Designing a nanobody against Listeria SecB

The target is the preprotein translocase subunit SecB from Listeria: MKLELIAMTVNELNMVRVGYDDTKIGSEYSDVEIVEIDLADEGEGYFELIFKTGAQIDDLLYYSASIQAKIVAHEIDNETFESEITENIDEAAMPLFAKASQLLTNLSAEVSPIPQIVLFSANYDDSQD

The starting nanobody, numbered sequentially like the target, is: EVQLQASGGGFVQPGGSLRLSCAASGYTVSRIHVGWFRQAPGKEREFVSAILNSGGGDTYYADSVKGRFTISRDNSKNTVYLQMNSLRAEDTATYYCAPVVLFGGGSFFPVRRYWGQGTQVTVSS

Structure prediction before any mutation:
């Protein structure tokens, strides 16, 4: 399977300071959703991923984001396409993680008196790669 | 057609043991990362354990379960197991297994398309 990112959309980007309302802003979560799985010509498929995340940083900030990518897959087996997406999910999700990291880190510099690093990265063993 | 199905829950006394199973269909479990999550009523879902798709199958555990729970994979049965020993009342929850995205620092994000019904574990004296 070879992946081609064809579009990426930021569906939600939100960041607020904590403590001005004494109300808990939201829950902590992160997940990846596979949607819109479609087969095309033999050996080619299409799918979308949505990365959704929300978290609180200390007593400073709460953030949430939703980022969606449209992906074309080449050199697939049409009968096993859905399982192949899951087998390659780390590679497929990496652009969404990179985009979220960039956006939320940059936004923290505008919202917080102390800029924060928000990093989503694919896991890797430094000794291997 | 693809799914992971959690089973093996039940009622057990504190200090007891259970083994949960995560049976795969449409997947080869050695080709995906598999994680266990749990949710008690009124609480957020929390990570329990994960096993990587690598040939050696690196394993990860939440601090609350380290030393008590063991995750393993049996490729011949296409199944991932969670052996839970020294069970405590706070382990009471519905347990779910799902494919996961491996995130740096040992964090895991579930792939949401594949949540099943889960299996109930109740630890009570």
């Amino acid at each position: 399977m070879k992946l081609e990112l064809i579009a990426m959309t930021v569906n939600e980007l939100n960041m607020v300071r904590v403590g001005y309302d004494d109300t808990k802003i939201g829950s902590e979560y992160s997940d990846v959703e596979i949607v819109e799985i479609d087969l095309a010509d033999e050996g080619e498929g299409y799918f979308e991923l949505i990365f959704k995340t929300g978290a609180q940083i200390d007593d400073l900030l709460y953030y949430s984001a939703s980022i969606q990518a449209k992906i074309v897959a080449h050199e697939i087996d049409n009968e096993t396409f859905e399982s192949e997406i899951t087998e390659n999910i780390d590679e497929a999700a990496m652009p969404l993680f990179a985009k979220a990291s960039q956006l939320l880190t940059n936004l923290s510099a505008e919202v917080s008196p102390i800029p924060q690093i928000v990093l989503f990265s694919a896991n890797y063993d430094d000794s291997q790669d | 057609e693809v799914q992971l199905q959690a089973s093996g829950g039940g009622f057990v006394q504190p200090g007891g043991s259970l083994r949960l199973s995560c049976a795969a269909s449409g997947y080869t479990v050695s080709r995906i990362h598999v994680g266990w999550f749990r949710q008690a009523p009124g609480k957020e879902r929390e990570f329990v354990s994960a096993i990587l798709n690598s040939g050696g199958g690196d394993t990860y555990y939440a601090d609350s379960v380290k030393g008590r729970f063991t995750i393993s994979r049996d490729n011949s049965k296409n199944t991932v197991y969670l052996q839970m020993n020294s069970l405590r009342a706070e382990d009471t929850a519905t347990y779910y297994c799902a494919p996961v995205v491996l995130f740096g620092g040992g964090s895991f994000f579930p792939v949401r398309r594949y949540w099943g019904q889960g299996t109930q574990v109740t630890v009570s004296s």

All structures and binding effects here are computed, not measured, and may be mistaken.

Problem: In the binder's CDR3, V101 rests against target V32, I89 and F97, while R113 touches target I34 and I37 and forms a salt bridge with E82. What does V101H+R113K do?

Solution: Predicted binding is much weaker, and the binder cannot be placed reliably. A polar ring probably suits the hydrophobic patch poorly, though the lysine may share the blame. The starting design remains the best so far.

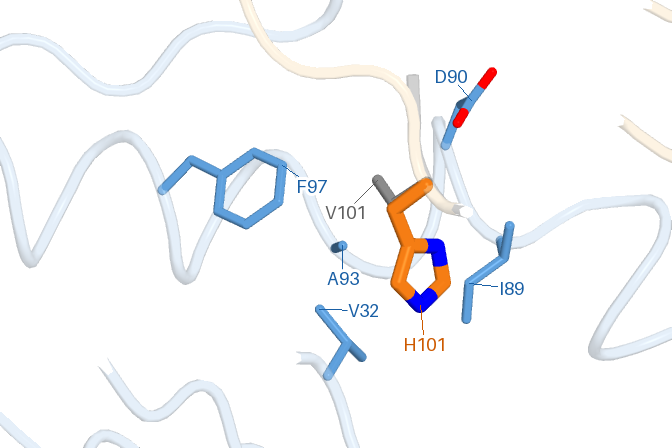
V101H, overlaid on the earlier pose, near target V32, I89 and F97, with the old side chain gray, the new one orange and target residues blue. Throughout, dashed lines are the polar contacts of just the one model drawn; the text follows the consensus of the predictions, so the two can differ.

Problem: What if the same two binder residues both become isoleucine, in V101I+R113I?

Solution: The design underperforms in silico and is dropped. I101 keeps valine's contacts and adds target A122, but I113 holds only target I34, and the binder's hydrogen bonds to target D90 disappear. Losing the salt bridge to target E82 is a plausible cost.

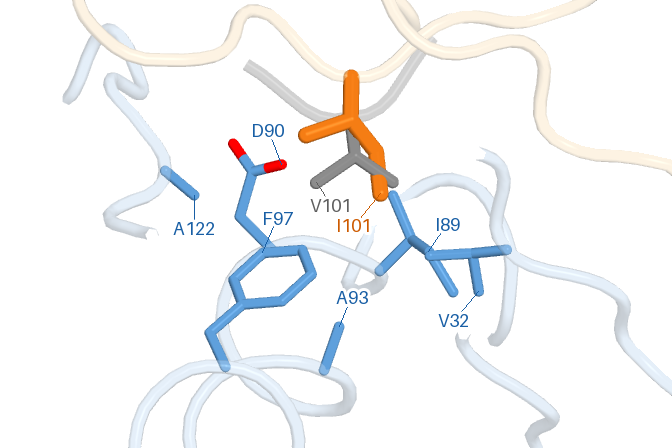
V101I with target V32, I89, F97 and A122.

Problem: In CDR1, binder Y27 lies against target S83 and T86, and binder I32 against target T86 and E87. How does Y27F+I32R fare?

Solution: The modelled interaction gets weaker, so neither replacement stays. R32 gains a salt bridge with target D90, but binder H33 loses its hydrogen bond there, F27 leaves target T86, and binder V101 leaves target V32 and I89. The new charge pair may come at its neighbours' expense.

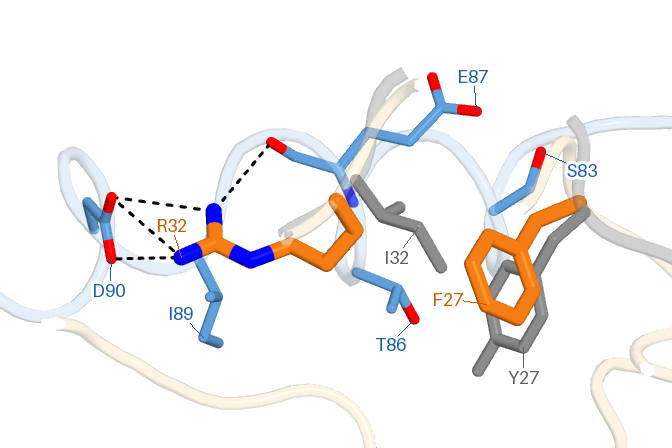
Y27F+I32R with target S83, T86, E87 and D90.

Problem: Binder G26 grazes target S83, and binder G104 makes a backbone hydrogen bond with target S121. What comes of G26Y+G104N?

Solution: The predicted effect is negative, and both glycines stay. Y26 reaches target E82 and S83 and N104 keeps the backbone bond, but binder V2 loses target E82 and binder F109 loses target F120. Either loop may need glycine's flexibility.

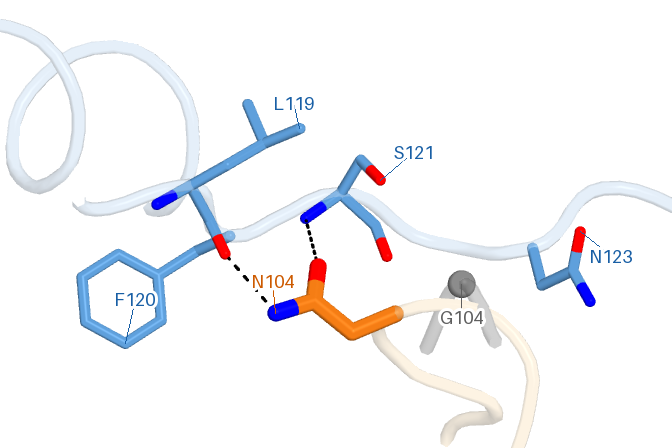
G104N with target F120, S121 and N123.

Problem: Binder L102 touches target N123 and bonds through its backbone to target D90 and N123. With binder Y27 still against target S83 and T86, what does Y27F+L102M do?

Solution: It outperforms the start in silico and becomes the best design so far. F27 keeps both contacts, suggesting the hydroxyl is dispensable. M102 retains only the bond to target D90, while binder F103 reaches target F97 and binder R45 bonds to the backbone of target S30. Which replacement helps is unresolved.

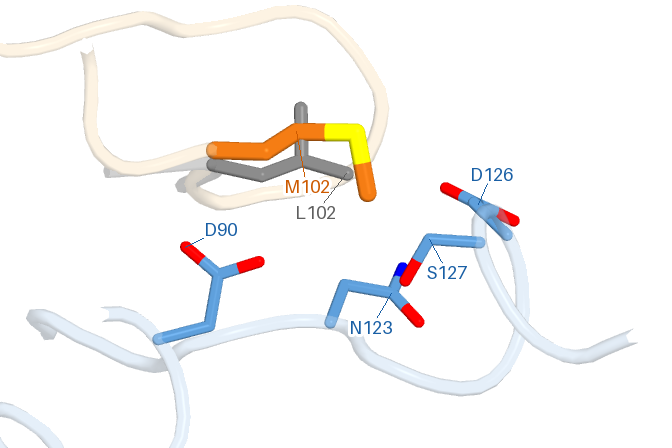
L102M with target D90 and N123.

Problem: In CDR2, binder N53 and S54 only brush target E87 and S127, respectively. Does N53P+S54R matter?

Solution: Predicted binding is essentially unchanged, and the pair is not adopted. Neither new residue keeps a lasting contact, so these positions probably contribute little.

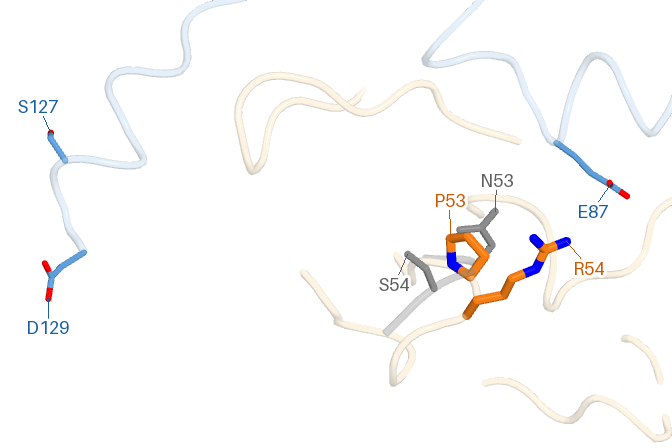
N53P+S54R with target E87 and S127.

Problem: Binder F109 sits against target S30, F51 and F97. What happens with F109L?

Solution: The modelled interaction holds about level, and F109 stays. Leucine keeps all these partners and adds target D31, which suggests that hydrophobic bulk matters here more than an aromatic ring.

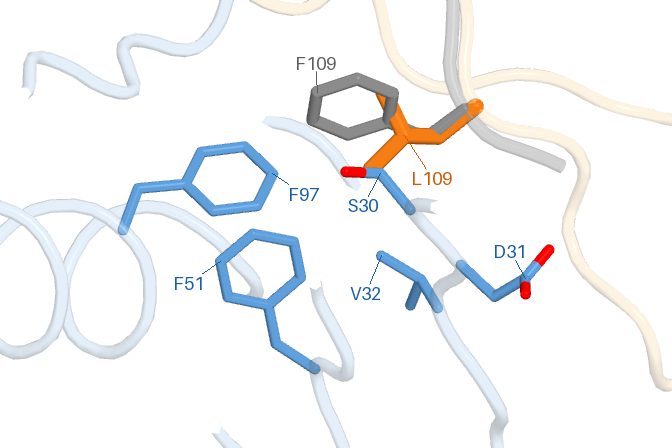
F109L with target S30, D31, F51 and F97.

Problem: Binder F27 touches target S83 and T86, and binder P110 forms a backbone hydrogen bond with target V32. How does F27L+P110W compare?

Solution: It underperforms the best design so far in silico and is set aside. L27 keeps its partners and W110 adds a backbone bond to target S30, but binder V101 loses target V32 and binder M102 its bond to target D90. Proline may help hold CDR3 in shape, though its role is not isolated.

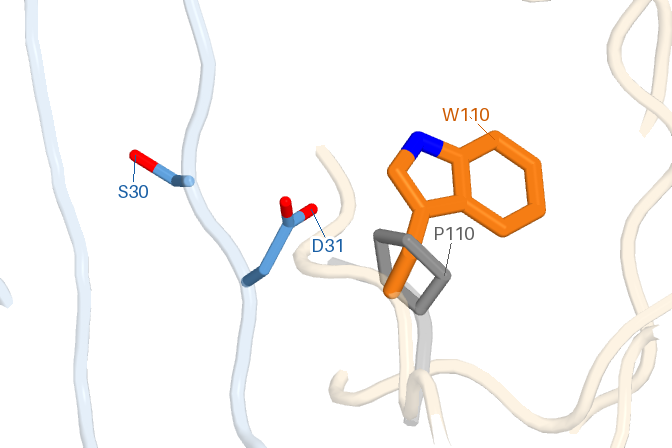
P110W with target S30 and D31.

Problem: Binder G105 makes only glancing contact with target N123. What does G105Y do?

Solution: Predicted binding is stronger, making this the best design so far. The tyrosine lies against target D126 and hydrogen-bonds to it, probably adding a useful contact where glycine has no side chain to offer.

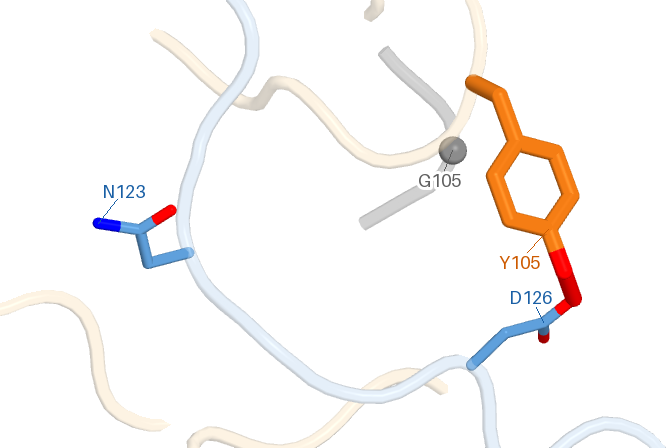
G105Y with target N123 and D126.

Problem: Binder V101 still nestles against target V32, I89 and F97. What is the effect of V101E?

Solution: The predicted effect is strongly negative, with no dependable bound structure, so valine stays. This lone replacement likely forces a negative charge into a hydrophobic patch, close to the acidic target D90.

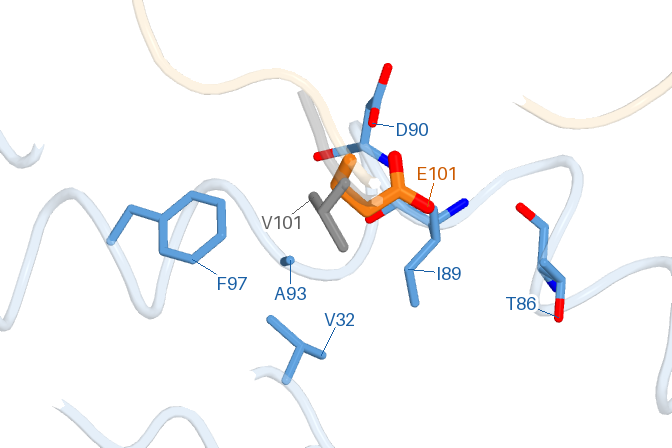
V101E, overlaid on the earlier pose, with target V32, I89, D90 and F97.

Problem: Binder F103 touches target F97, and binder Y114 lies against target E82 and hydrogen-bonds to it. What about F103L+Y114D?

Solution: The modelled interaction gets weaker, and the design is dropped. The binder moves, and L103 adds target F120, S121 and A122, but D114 makes no lasting contact. Repulsion between aspartate and target E82 may outweigh those gains.

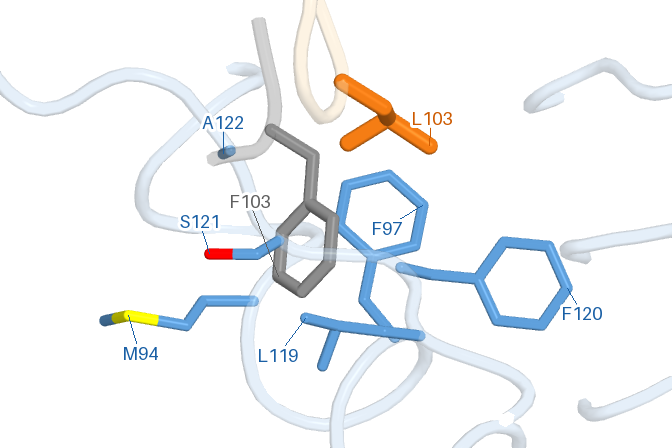
F103L with target F97, F120, S121 and A122.

Problem: Binder I32 touches target T86 and E87, and binder F109 now meets target S30, F51, F97 and F120. How does I32V+F109Y do?

Solution: It underperforms badly in silico and is discarded. V32 in the binder keeps its partners, but Y109 loses target F97 and F120. Since leucine is tolerated at 109, a hydroxyl among these nonpolar rings is the likelier problem, though it is not tested alone.

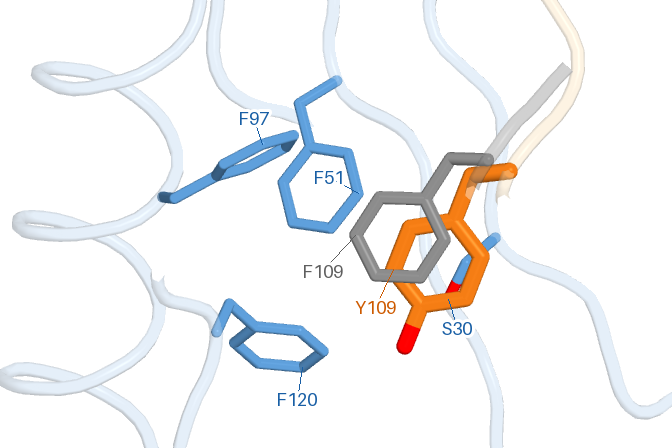
F109Y with target S30, F51, F97 and F120.

Problem: Binder M102 bonds through its backbone to target D90, while binder S107 touches target S121 and hydrogen-bonds to the backbone of F120 and A122. What follows from M102G+S107R?

Solution: The modelled interaction gets stronger, giving a new best design so far. The binder settles differently: G102 makes a backbone bond to target Y124, binder H33 and L52 close against that tyrosine, and binder Y60 reaches target S127. R107 merely skims target E28, and binder Y105 loses its bond to target D126. Removing methionine may make room for Y124, but either replacement could drive the move.

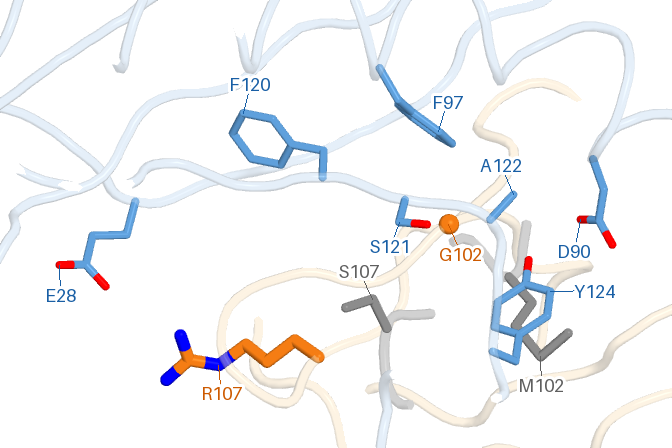
M102G+S107R with target E28, D90, S121 and Y124.

Problem: Binder V100 lightly touches target I89, and binder P110 keeps its backbone bond with target V32. What does V100M+P110E do?

Solution: Predicted binding is far weaker, so both are rejected. The new residues keep those contacts, but the binder shifts, parting its H33 from target Y124 and breaking its R45 salt bridge with target D31. Glutamate near D31 may be repelled, or the loop may miss proline's rigidity.

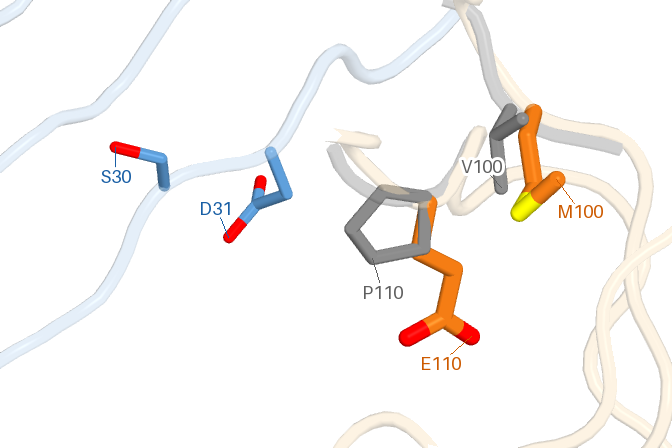
V100M+P110E with target S30 and D31.

Problem: Binder G102 hydrogen-bonds through its backbone to target Y124. What happens with G102K?

Solution: The modelled interaction gets much weaker, and glycine stays. K102 finds no stable partner, and the binder moves, losing the contacts of its H33 and L52 with target Y124 and of its Y60 with target S127. This arrangement apparently lacks room for a long side chain at 102.

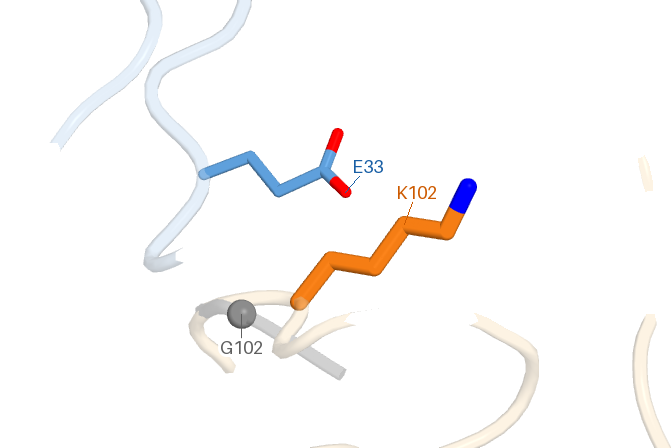
G102K with target E33, showing the old binder overlaid on the new pose.

Problem: Binder G102 bonds to target Y124, and binder R113 touches target I34 and I37 and pairs with E82. How does G102N+R113Q fare?

Solution: The predicted effect is sharply negative, and neither is kept. The binder repositions, N102 bonds to target D90 instead, and binder H33 and L52 again leave target Y124. Q113 touches target E33 and I34 but cannot form the salt bridge. Both losses probably matter.

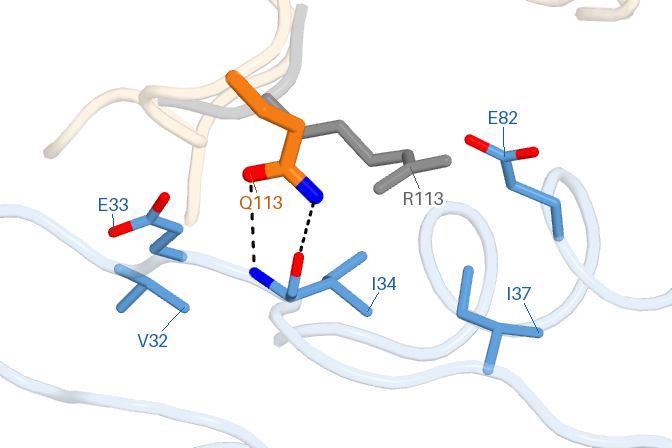
R113Q with target E33, I34, I37 and E82.

Problem: Binder R112 lies along target D31 and E33 with a backbone bond to target V32, and binder Y114 hydrogen-bonds to target E82. What does R112K+Y114E do?

Solution: The design underperforms by a wide margin in silico and is dropped. K112 preserves arginine's contacts, whereas E114 has no lasting ones. As with aspartate, an acid at 114 is probably repelled by target E82.

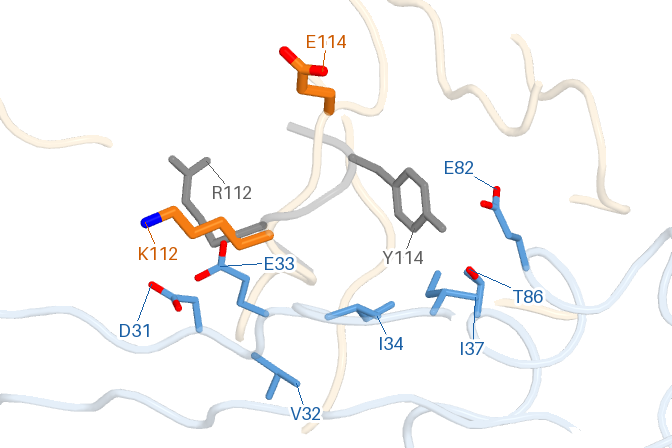
R112K+Y114E with target D31, V32, E33 and E82.

Problem: Binder V101 contacts target V32, I89 and F97, while binder Y105 now only grazes target I57, Y63 and I117 to L119. What comes of V101I+Y105G?

Solution: Predicted binding is weaker, so both are left out. I101 keeps the same partners and G105 has no persistent contact. Binder R107 gains a salt bridge with target E28, but binder F103 loses its backbone bond to target S121 and binder Y60 leaves target S127. These contacts do not reveal which replacement is responsible.

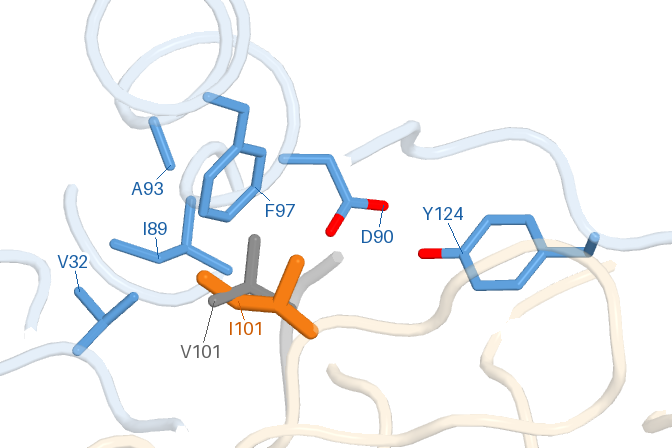
V101I with target V32, I89 and F97.

The best design overall carries Y27F+L102G+G105Y+S107R. It has a confidently modelled interface and far stronger predicted binding than the start: EVQLQASGGGFVQPGGSLRLSCAASGFTVSRIHVGWFRQAPGKEREFVSAILNSGGGDTYYADSVKGRFTISRDNSKNTVYLQMNSLRAEDTATYYCAPVVGFGYGRFFPVRRYWGQGTQVTVSS

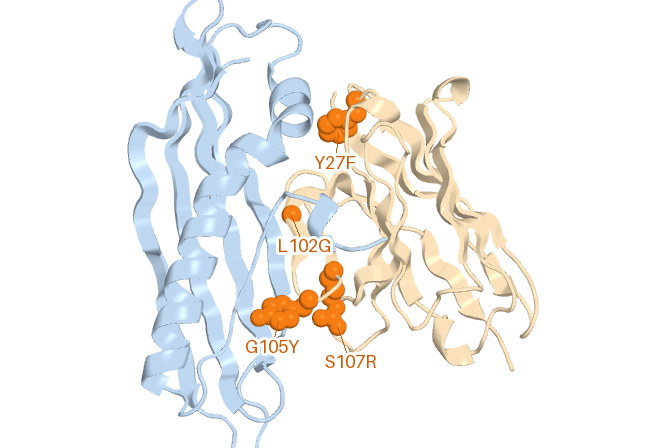
The final complex, with the target pale blue, the binder pale orange and side chains that differ from the start as orange spheres.

The predictions favor a hydrophobic centre: valine at binder 101 against target V32, I89 and F97, and phenylalanine or leucine at binder 109 against target F51 and F97. Around it, they favor keeping binder P110 and R112 bonded to the backbone of target V32, binder R113 and Y114 facing target E82, and binder F27 and I32 along the helix bearing target T86. In the final arrangement, glycine at binder 102 appears to let binder H33 and L52 meet target Y124. Tyrosine is favored over glycine at binder 105, although its contacts vary.

The predictions most directly disfavor an acid at binder 101 and lysine at 102. Paired replacements also suggest avoiding acids at binder 110 and 114, a hydroxyl at 109, and the loss of arginine at 113.